A phenylalanine in a helix of the target sits amid the binding site, touched by three binder side chains at once. The target is the C-terminal domain-containing protein of the Activator of Hsp90 ATPase homologue 1/2-like family from Gammaproteobacteria, and the binder is a 69-residue helical miniprotein. All structures and outcomes here are computed, not measured.

Target sequence: MENIHHHIVIESTPEKLFQAITSSEGLSSWWTKAEATQEIGENLSFFFGPQCDHKMEMELISLEANRKVVWQCVEGPWAEMGHFSFVIKEADRGAALSFTHEGWPEMGAFFGHCNCKWGLFLGLSLKSYLETGKGVPHPNEQNI

Starting binder: MTEEEFLRVVEREARRVLREFIESGRDLPLFSLADAVYARVSSLGGFDADKQFSEAVKIVRRLLRELRQ

This is the structural model for those sequences.
Amino acid sequence: MENIHHHIVIESTPEKLFQAITSSEGLSSWWTKAEATQEIGENLSFFFGPQCDHKMEMELISLEANRKVVWQCVEGPWAEMGHFSFVIKEADRGAALSFTHEGWPEMGAFFGHCNCKWGLFLGLSLKSYLETGKGVPHPNEQNI
Amino acid sequence: MTEEEFLRVVEREARRVLREFIESGRDLPLFSLADAVYARVSSLGGFDADKQFSEAVKIVRRLLRELRQ
């Protein structure tokens, strides 16, 4: 089993980073249109495509205020993989995010594509959203 | 390309990939087959990667079920 992992430092606070990853407004500002929940066991919904017509669902597995969020894809292309984990720590110049998507059977073409897209969304879009107020969520992200 | 045309291409490539795995004596794991299909269709415009991969999984799963009956 293989993991996707990204580590970034963002000049913002752990609290703001947590809100960006856990709220509908936050997720919609850097990743894609989202309907989030704060209730363990309920699903977040994410919408992709030019007409927002491809839906994914993530079960909220764990929520630790300002420190950790864990999702499991229950509907969508990642339903056969493991957990998404967002771990937040204070850093000297802001907050550090460690992102992991575990349980990939192999590092194939889809793995490579998703690894690149997560780097783009986390390292550019999320970072810009938190540092400047503006991200580049789907469908406006750079094509790869 | 319409969704109907896209799905026909995914089906065609899935049948080719399955044949290639069988002819090469490879095991037939769902993920590896679907990923090979995804790699072949990933350049098609108008459909994002999650849709391309999800449809590849659906079609390969069906073809494997038919083969094993």

That phenylalanine is the target's Phe110, met by the binder's Asp35, Tyr38 and Phe53. The binder works through its second helix, which holds positions 31 to 39, and its third, which holds 49 to 61. Each trial edits the best design so far, called the parent.

What does Phe31Glu do? Predicted binding is far weaker. The binder's Phe31 lies against the target's Met81, Trp104, Pro105 and Glu106, and with glutamate no reliable complex emerges. A negative charge probably suits neither the greasy side chains nor the neighboring acid.

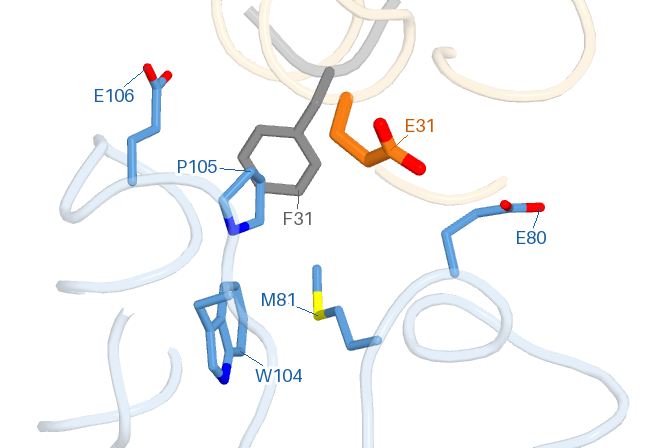
Phe31Glu near the target's Met81, Trp104, Pro105 and Glu106, with the old side chain gray, the new one orange and target residues blue. Dashes in these pictures mark polar contacts in a single prediction; some don't hold up in repeat predictions, and the text doesn't count them.

How about Phe31Tyr, Asp35Glu and Ala49Val together? Predicted affinity falls steeply, again without a trustworthy pose. In the parent, Asp35 hydrogen-bonds to the backbone of the target's Ala109 and Phe110, while Ala49 touches its His113. A longer acid might miss that backbone, but the three edits cannot be separated.

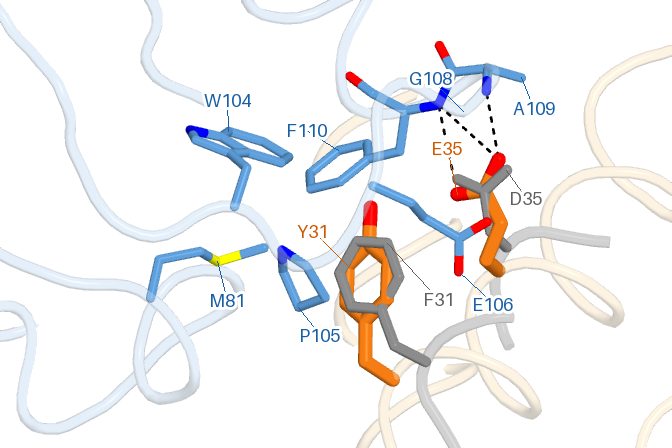
Asp35Glu and Phe31Tyr with the target's Trp104, Glu106, Ala109 and Phe110.

What follows from Phe31Val? Modelled binding is much weaker. Valine reaches the target's Glu80 and Pro105 but loses Met81, Trp104 and Glu106. Being hydrophobic is apparently not enough without the reach of a ring.

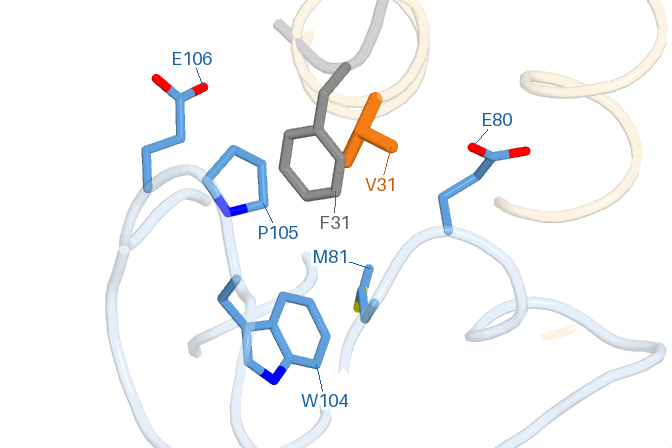
Phe31Val with the target's Glu80, Met81, Trp104 and Pro105.

Where do Tyr38Ile and Lys51Met lead? To a large decrease in predicted affinity. Isoleucine gives up the tyrosine's contacts with the target's Ala109 and Phe110, while methionine still meets its His54. The binder also shifts, losing contact with the target's Gly108, His113 and Met56. Either edit could be responsible.

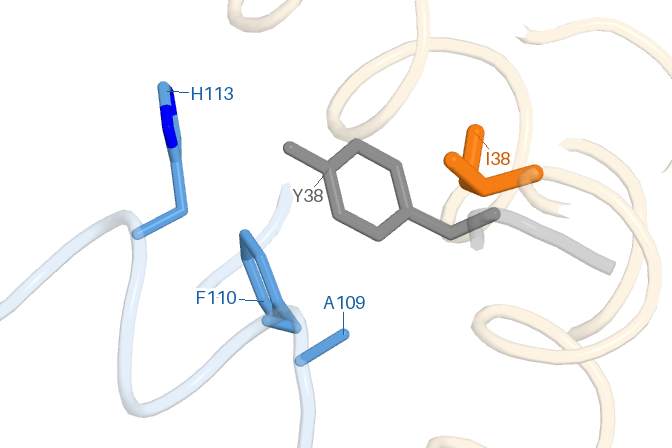
Tyr38Ile with the target's Ala109, Phe110 and His113.

And Phe31Leu with Ser32Ile? The pair makes predicted binding far weaker. Leucine, like valine, touches only the target's Glu80 and Pro105. Isoleucine rests against its Glu106 but cannot make serine's hydrogen bond, so both losses may matter.

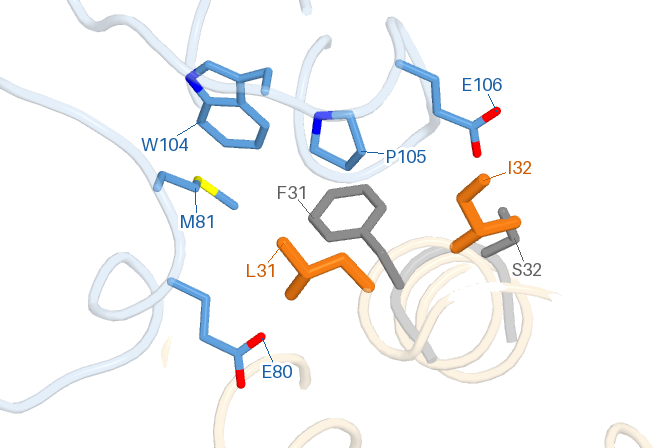
Phe31Leu and Ser32Ile with the target's Glu80, Pro105 and Glu106.

What comes of Ala49Asp? Predicted affinity holds about level, and the parent stays. Aspartate adds a hydrogen bond to the target's His113 and a salt bridge to its Lys117, but the binder's Asp50 leaves the target's Met56 and Pro77. Gains and losses may cancel.

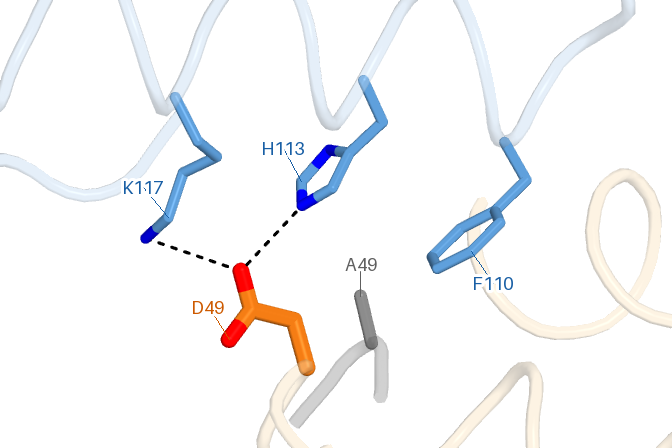
Ala49Asp with the target's His113 and Lys117.

How do Arg19Gln, Phe31Tyr and Val57Lys fare? Predicted binding is stronger, and all three enter the new parent. Position 19, in the first helix, has no stable target contact either way. Tyr31 keeps the target's Met81, Pro105 and Glu106, though not Trp104. Lys57 forms a salt bridge with its Glu80, where valine made no lasting contact. That bridge is a plausible cause, but it is not isolated.

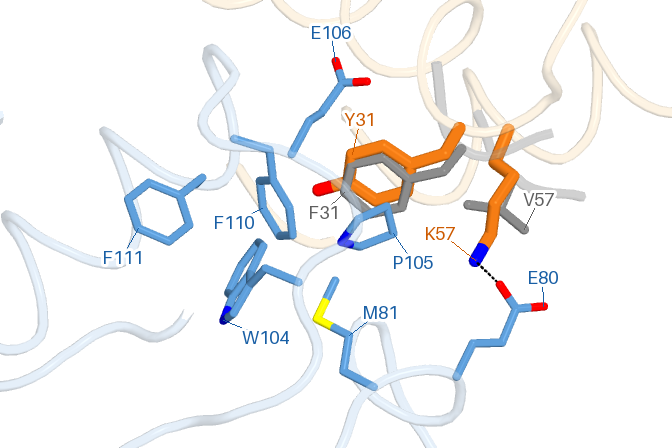
Phe31Tyr and Val57Lys with the target's Glu80, Met81, Pro105 and Glu106.

What happens with Tyr38Gln, Lys51Gln and Lys57Glu? Predicted affinity decreases sharply, and no dependable pose is found. The edits remove the ring beside the target's Phe110, alter a glancing contact with its His54, and put an acid where lysine paired with its Glu80. Repulsion there is a reasonable suspect.

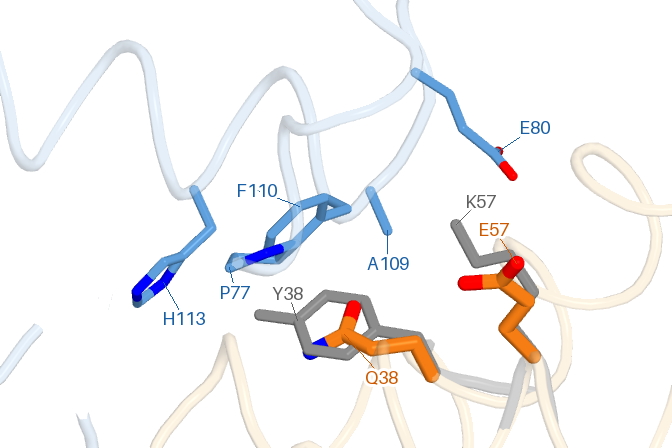
Tyr38Gln and Lys57Glu, laid onto the parent's pose, with the target's Glu80, Ala109 and Phe110.

Next, what of Asp50Ser, Phe53Leu and Ser54Tyr? Modelled binding is weaker. Ser50 keeps the target's Pro77 but loses Met56, and Leu53 touches Pro77 as well as Phe110. Tyr54 hydrogen-bonds to the target's Glu75 and covers Gly76 and Pro77. These added contacts do not explain the decline.

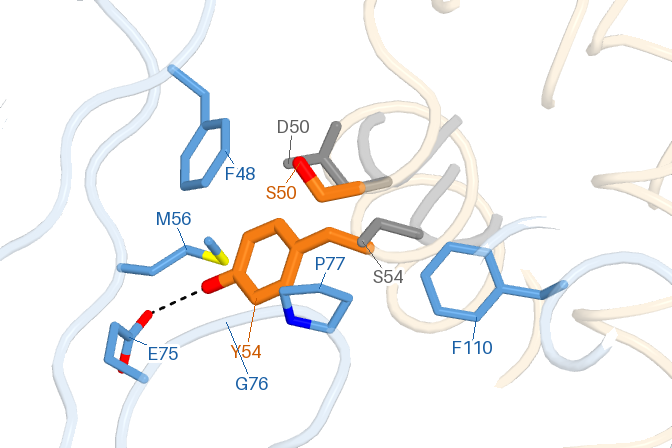
Asp50Ser and Ser54Tyr with the target's Met56, Glu75, Gly76 and Pro77.

What does Phe53Tyr bring? A steep drop in predicted affinity. The ring still meets the target's Phe110 and adds Pro77, so the contacts offer no clear reason. Perhaps the hydroxyl is costly to bury between these nonpolar residues.

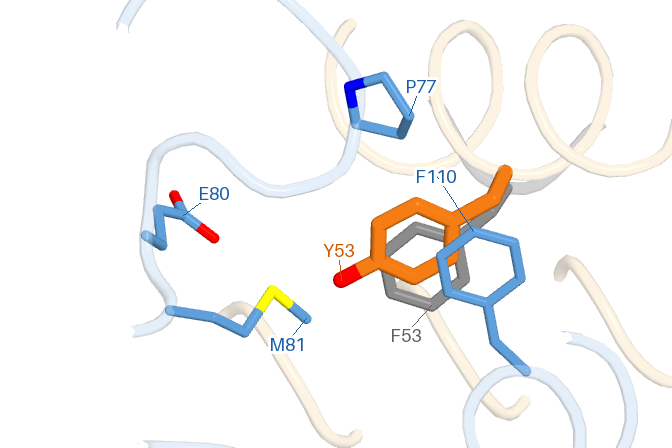
Phe53Tyr with the target's Pro77, Met81 and Phe110.

How does Asp50Tyr turn out? Predicted affinity increases, and the edit is carried forward. Aspartate touched only the target's Met56 and Pro77, whereas tyrosine also reaches Phe48, Trp78 and Phe110. A ring likely suits this hydrophobic pocket better than a charge does. Elsewhere, the binder's Tyr31 regains the target's Trp104, and Lys57 hydrogen-bonds to the backbone of Pro77.

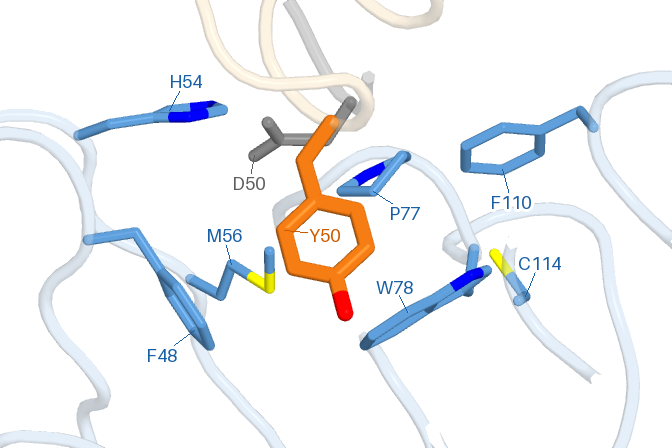
Asp50Tyr with the target's Phe48, Met56, Pro77, Trp78 and Phe110.

What about Gln52Lys? Predicted binding is essentially unchanged, so the edit is left behind. Neither side chain has a persistent contact with the target, which probably explains the indifference.

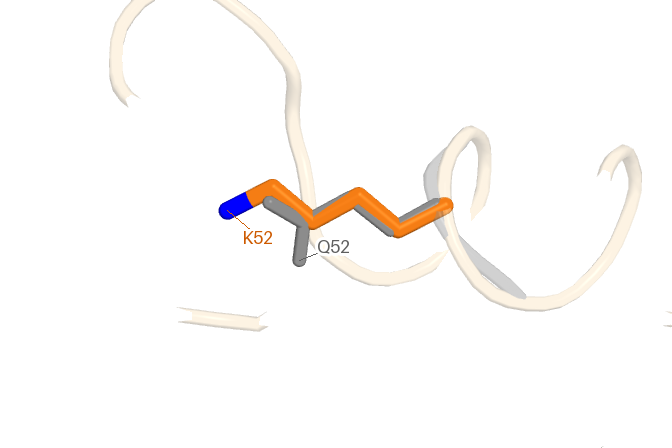
Gln52Lys, with no target residue near enough to draw.

Where do Ser32Ala, Ala49Lys and Phe53Leu leave the design? With weaker predicted binding. Alanine loses the hydrogen bond to the target's Glu106. Lysine still touches its His113, and leucine keeps Pro77 and Phe110. The missing bond may matter, but leucine at 53 has now featured in two declines, and neither cause is isolated.

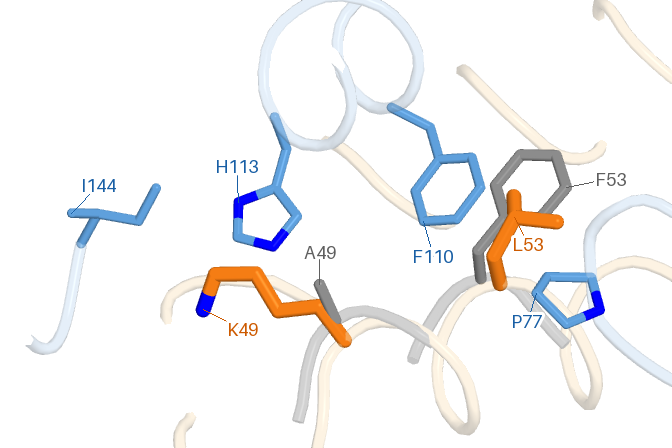
Phe53Leu and Ala49Lys with the target's Pro77, Phe110 and His113.

What results from Tyr31Met, Tyr38Trp and Tyr50Phe? Computed affinity decreases greatly. Methionine loses the target's Trp104 and Glu106, tryptophan adds His113, and Phe50 stays in the pocket but loses Phe110. The edits share the outcome, though it fits the poor showing of other nonaromatic residues at 31.

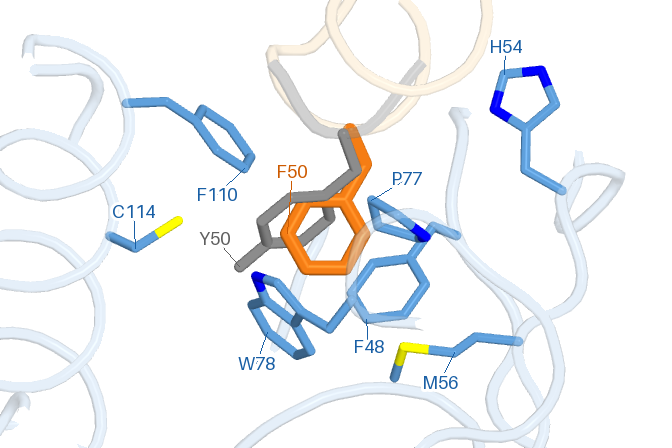
Tyr50Phe with the target's Phe48, Met56, Trp78 and Phe110.

How do Ala39Val and Ser54Asp do? Predicted binding is stronger, and both join the parent. Valine, like alanine, only grazes the target's Ala109. Where serine brushed the target's His54, Gly76 and Pro77, aspartate sits against all three and hydrogen-bonds to the histidine. The binder's Tyr50 also trades the target's Pro77 for Cys114. Aspartate seems the likelier contributor, though it is not tested alone.

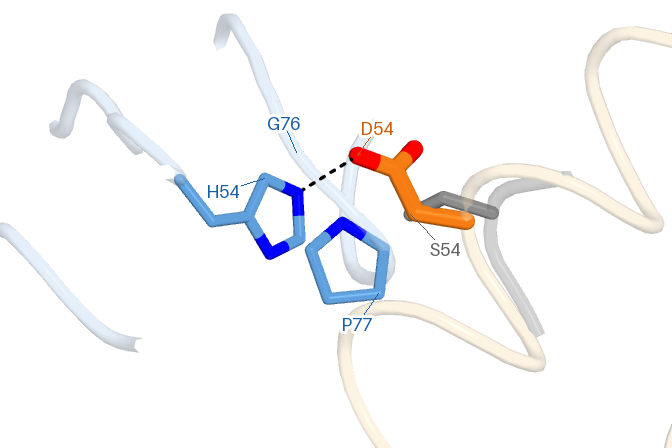
Ser54Asp with the target's His54, Gly76 and Pro77.

And what does Tyr38Arg do? Predicted affinity stays about the same, and the parent stands. Arginine loses the target's Ala109 but still meets Phe110, perhaps through its long stem and flat tip. An aromatic ring seems optional here.

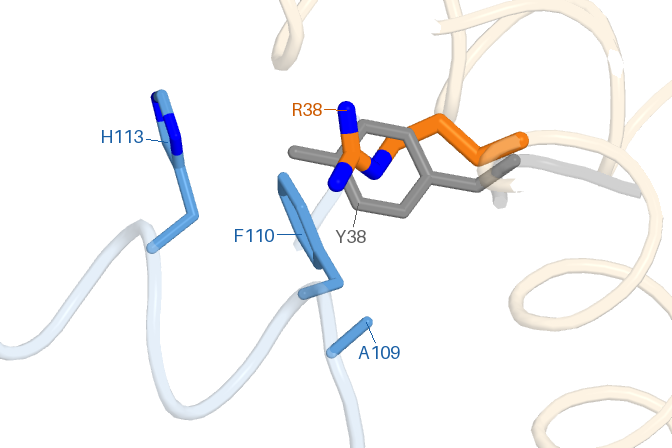
Tyr38Arg with the target's Ala109, Phe110 and His113.

The best design carries Arg19Gln, Phe31Tyr, Ala39Val, Asp50Tyr, Ser54Asp and Val57Lys. Its interface is confidently modelled, and its predicted binding is far stronger than that of the starting binder.

Final binder: MTEEEFLRVVEREARRVLQEFIESGRDLPLYSLADAVYVRVSSLGGFDAYKQFDEAKKIVRRLLRELRQ

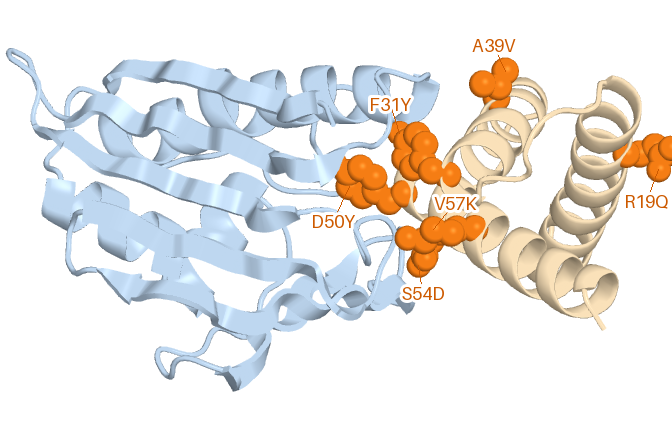
The whole final complex, with the target pale blue, the binder pale orange and side chains that differ from the start as orange spheres.

The predictions favor three aromatic anchors on the binder: phenylalanine or tyrosine at 31 against the target's Met81, Trp104 and Pro105; tyrosine at 50 in the pocket of Phe48, Met56, Trp78 and Phe110; and phenylalanine at 53 beside Pro77 and Phe110. Position 38 also covers Phe110, with either tyrosine or arginine.

Around these, the favored design supplies polar partners, though none is tested alone. The binder's Ser32 meets the target's Glu106, Asp35 meets the backbone of Ala109 and Phe110, Asp54 meets His54, and Lys57 and Arg61 meet Glu80.

The predictions argue most clearly against a small or acidic residue at 31 and tyrosine at 53, and more tentatively against an acid at 57, leucine at 53 or losing the hydroxyl at 32. Extra contacts alone do not ensure stronger predicted binding.